Reading a nanobody interface on a ModE family regulator

The target is a ModE family transcriptional regulator from the TACK group of archaea, possibly just one domain of it. The site is a largely helical surface that mixes charged side chains with hydrophobic patches and neighboring loops.

Target sequence: MSKSRVSPEALRIAFKIWLEFEGRPVLGEGGYRLLEKIDELGSIMDASKSLGISYRKAMAYLRKMEERLGGAVVETRRGGPGGGGQAHLTPLARMLMKRYSSALRTIEKALASVEAS

Starting nanobody: QVQLQESGGGLVQAGGSLRLSCAASGNISDFAYAGWYRQAPGKERELVASIYLGGVTAYADSVKGRFTISRDNAKNTVYLQMNSLKPEDTAVYYCAARRVDFGDDPSPSGNGELYWGQGTQVTVSS

Structures and binding effects here are all computed, and experiments could disagree. Residues are numbered sequentially along each chain, without an antibody numbering scheme. Every swap is in the nanobody, and each mutant is built from and compared with the incumbent, the best design so far.

L53->M + G54->L has a positive predicted effect and becomes the incumbent. In CDR2, methionine keeps the old leucine's packing on target R33 and L104 and also reaches E29. Glycine 54 offered only backbone hydrogen bonds, whereas leucine lies against target S101, L104, R105 and E108. Fuller packing probably helps, since even charged residues have greasy stems, though neither swap is tested alone.

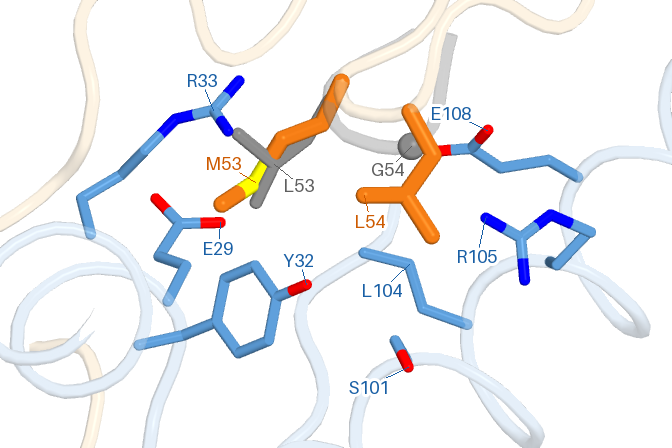
L53->M + G54->L near target E29, R33, L104 and E108, with old side chains gray, new ones orange and target residues blue. The close-ups each come from a single predicted structure, whose polar contacts are dashed; the text counts only contacts that most of the models share.

For M53->S + L114->H, the predicted effect is strongly negative. Serine is too short to span target E29, R33 and L104 as methionine does, and histidine puts a polar ring where leucine rested on target R12. The mutant cannot be placed reliably, so lost packing is only an inference.

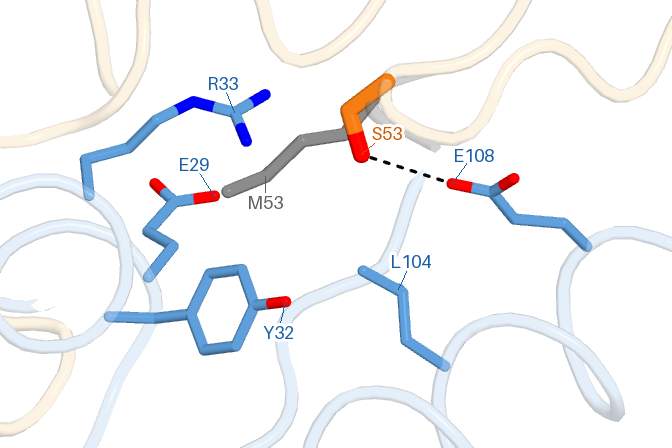
M53->S with target E29, Y32, R33, L104 and E108.

D101->N + D104->Q is also strongly negative in prediction. Both swaps remove a charge from CDR3. D101 formed a salt bridge with target K16, which neutral asparagine cannot reproduce, while D104 made a backbone hydrogen bond to target K64. Losing the bridge is a plausible cause, but no dependable complex emerges to confirm it.

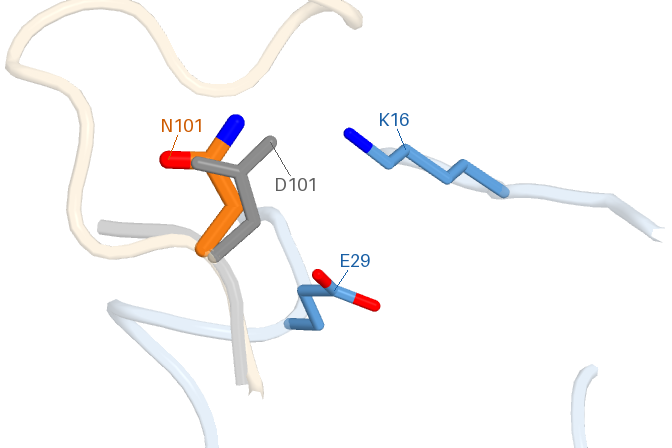
D101->N with target K16 and E29.

A32->E + Y33->N + R98->G + F102->W brings a large negative predicted effect. It puts an acid near target E29, removes R98's salt bridge to that residue, and gives up Y33's packing on target R12. Tryptophan may also crowd the place F102 fills among target G30, L51, I53 and Y61. With the binding mode uncertain, the blame cannot be divided.

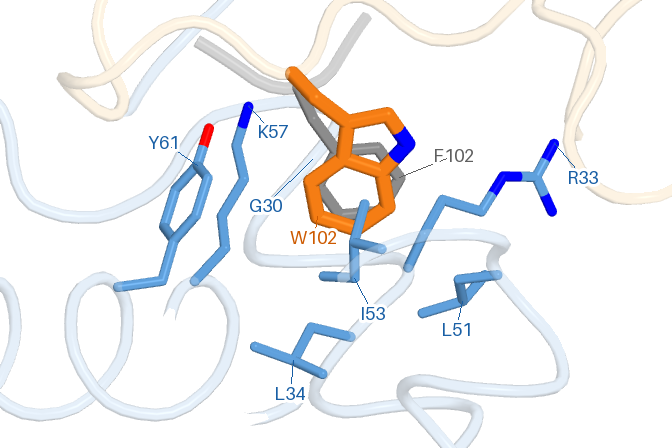
F102->W with target G30, L34, L51, I53 and Y61.

With A32->S + M53->L + L54->S + G110->P, the prediction is again sharply negative, and no clear arrangement forms. Serine at 54 gives up leucine's bulk against the target helix carrying L104. Proline may distort CDR3 where G110's backbone bonded to target K16. Leucine at 53 is a less obvious suspect, since the starting design has it.

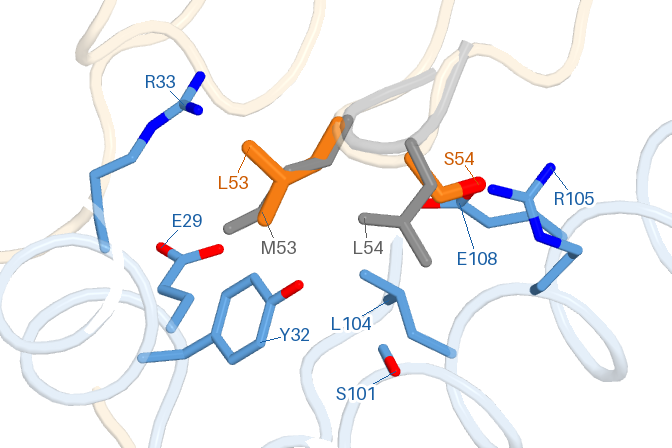
L54->S and M53->L with target E29, R33, L104, R105 and E108.

M53->G + L54->S has a strongly negative predicted effect. This mutant strips both hydrophobic side chains from the tip of CDR2 and changes nothing else. Its position on the target is unresolved, which suggests that the pair's packing around target R33, L104 and E108 helps anchor the nanobody.

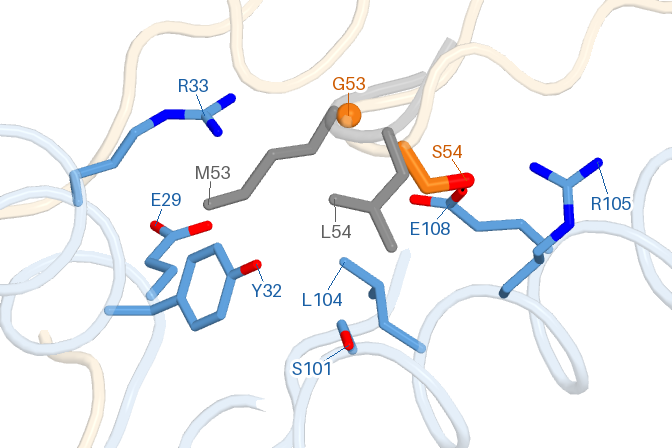
L54->S and M53->G with target Y32, R33, L104 and E108.

The predicted effect of S50->N + G112->S is positive, making this the incumbent. Before and after, position 50 only grazes target E115, and position 112 only brushes target R12 and K16. The contacts do not explain the gain.

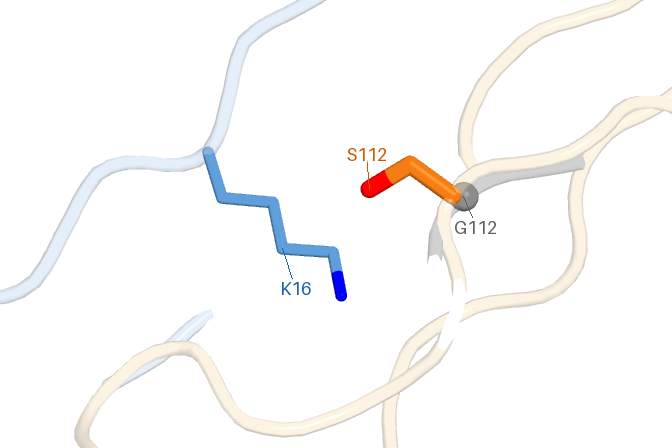
G112->S beside target K16.

N50->Q + Y59->D comes out neutral in prediction and is not kept. The longer glutamine makes a hydrogen bond to target E115, while position 59 stays at the fringe near target A116. An added hydrogen bond need not pay, perhaps because water already satisfies exposed polar groups.

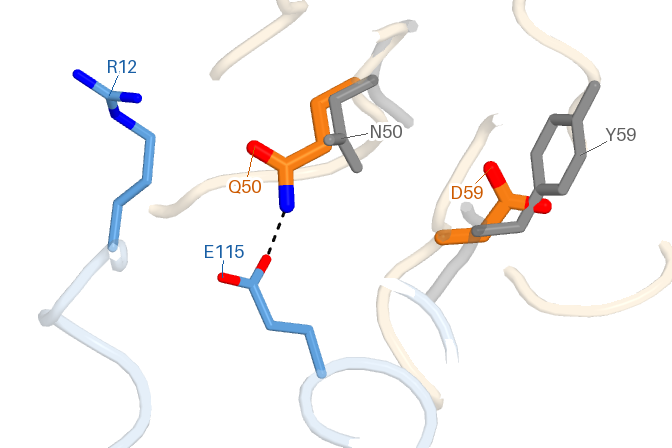
N50->Q + Y59->D with target R12 and E115.

For A58->Q + F102->S + D105->K + P108->I, the computed effect is heavily negative. Serine abandons F102's hydrophobic contacts with target L34, L51 and I53, and lysine puts a positive charge where D105 paired with target R68. The other swaps alter side chains resting on target A112 and W18. No trustworthy structure is available to separate these possibilities.

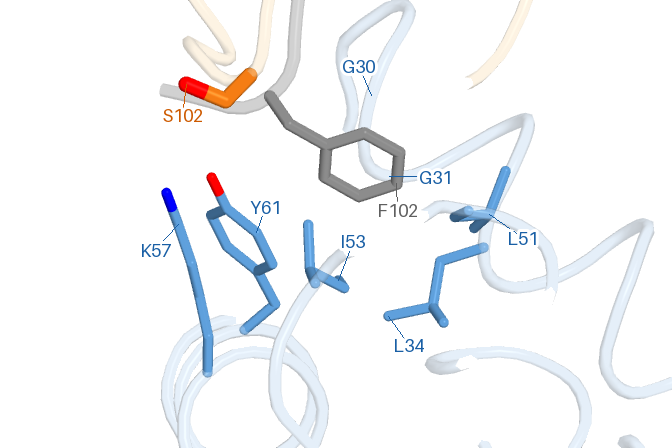
F102->S with target G30, L34, L51, I53 and Y61.

Y52->F has a neutral predicted effect, so the incumbent stays. Both rings pack against target F15, E108 and A112. Tyrosine's hydroxyl appears dispensable here, with the ring supplying the contact.

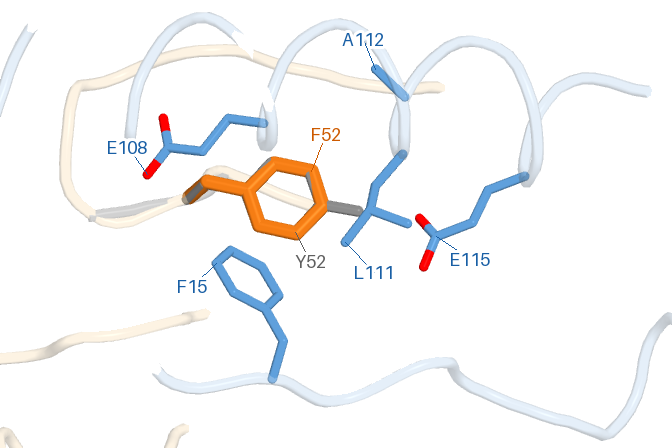
Y52->F with target F15, E108, L111, A112 and E115.

L54->E + R98->A + N111->Q + S112->G is predicted to be strongly negative. Glutamate brings a charge to leucine's packing site, right beside target E108, and alanine removes R98's salt bridge to target E29. Positions 111 and 112 had only glancing contacts. Repulsion and the missing bridge are reasonable guesses, as the mutant has no well-defined placement.

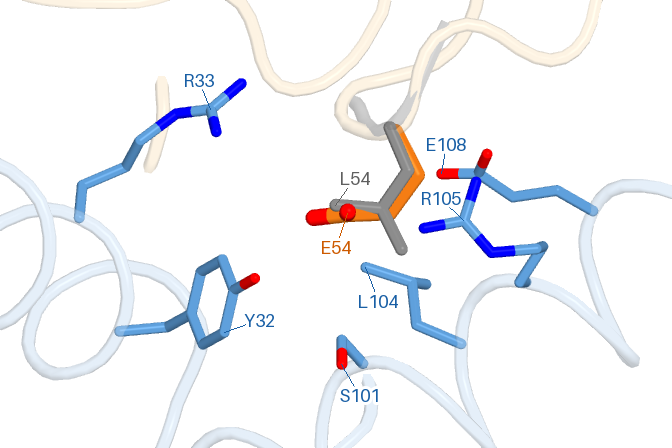
L54->E, laid onto the earlier design's pose, with target Y32, R33, L104, R105 and E108.

D105->G has a positive predicted effect and takes over as incumbent. Glycine gives up the salt bridge to target R68 and only skims target W18 and P25, but the nanobody's D104 now pairs with R68 instead. Its R98 no longer crowds the like-charged target K16, and framework L47 gains a backbone hydrogen bond with target E9. Glycine's flexibility may let the loop settle more comfortably.

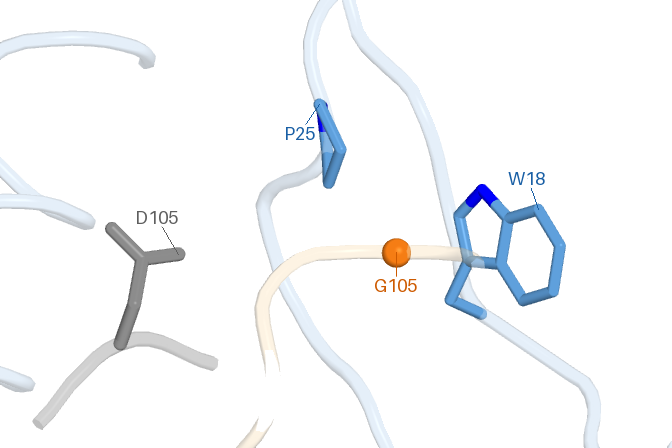
D105->G with target W18 and P25, the old binder laid onto the new pose.

D101->E leaves the prediction essentially unchanged and is set aside. The longer acid keeps the salt bridge to target K16 but comes close to the like-charged target E29. Meanwhile, the nanobody's D104 trades its bridge to target R68 for hydrogen bonds to target G28 and Y61. Gains and losses seem to cancel.

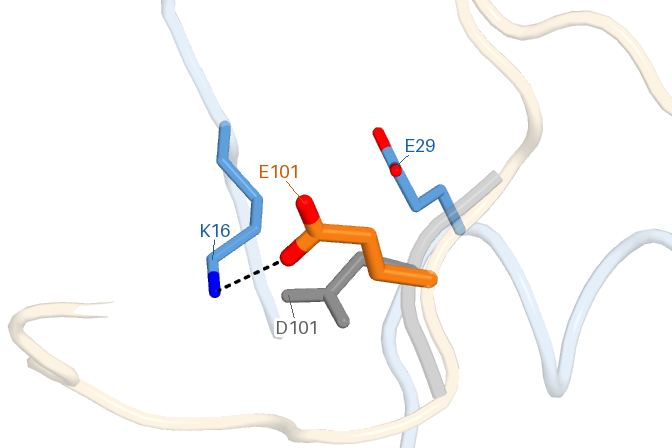
D101->E with target K16 and E29.

A large negative effect is predicted for N50->Y + Y52->N + M53->Q + V56->Y. Asparagine removes the ring lying on target F15 and L111, and glutamine makes position 53 more polar beside target Y32 and L104. Bulky tyrosines replace smaller residues near target E115 and K109. The complex is too uncertain to show which matters most.

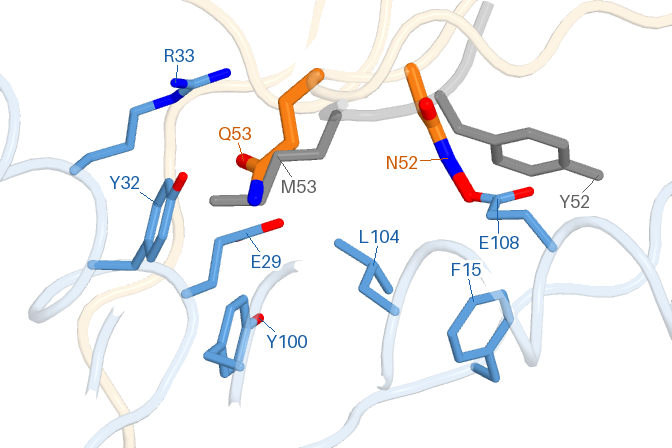
M53->Q and Y52->N with target F15, Y32, R33, L104 and E108.

Y33->W + Y52->F + G110->S + S112->R is positive in prediction and becomes the incumbent. Tryptophan offers a broader ring to target R12, and arginine reaches the backbone of target F15 with a new hydrogen bond. F52 keeps its packing while losing a hydrogen bond to target E115, and S110 makes no lasting contact. Elsewhere, CDR3 gains backbone bonds to target K16 and a salt bridge from D104 to target K64. The credit belongs to the set.

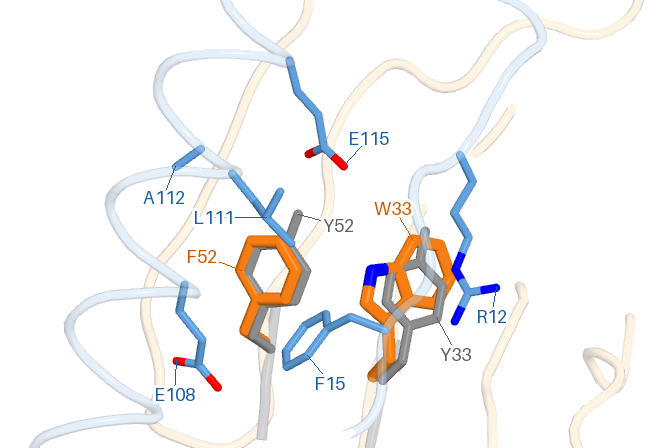
Y52->F and Y33->W with target R12, F15, E108, L111 and E115.

With S29->N + Y59->D, the predicted effect is neutral, and neither swap is kept. Serine already bonds to the backbone of target S50. Asparagine also packs on that residue and reaches the backbone of target K49, while position 59 remains peripheral. These extra contacts bring no apparent benefit.

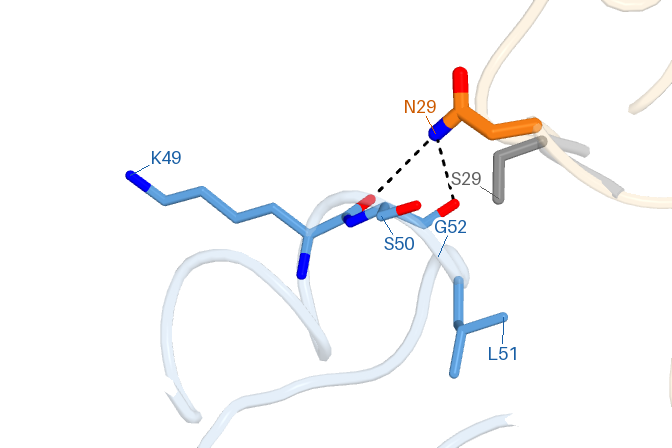
S29->N with target K49, S50, L51 and G52.

The best design carries Y33->W + S50->N + Y52->F + L53->M + G54->L + D105->G + G110->S + S112->R. Its predicted effect relative to the start is strongly positive, and its interface is modelled with confidence.

Final nanobody: QVQLQESGGGLVQAGGSLRLSCAASGNISDFAWAGWYRQAPGKERELVANIFMLGVTAYADSVKGRFTISRDNAKNTVYLQMNSLKPEDTAVYYCAARRVDFGDGPSPSSNRELYWGQGTQVTVSS

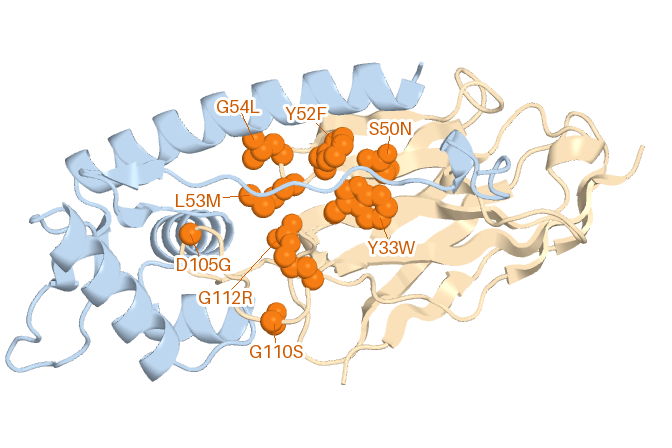
The final complex, target pale blue and nanobody pale orange, with side chains that differ from the start as orange spheres.

The predictions favor a hydrophobic CDR2: either aromatic ring, tyrosine or phenylalanine, at 52 against target F15 and L111, with methionine at 53 and leucine at 54 around target L104. In CDR3, they favor an acid at 101 for target K16 and glycine at 105, with D104 facing target K64 and R68. The best design also keeps R98 paired with target E29, F102 on target L51 and I53, and an aromatic at 33 on target R12, although these are never tested alone.

The predictions argue against shrinking the 53 and 54 pair or neutralizing both 101 and 104. They also suggest caution with charge at 54, and offer little reason to add polar contacts at the rim.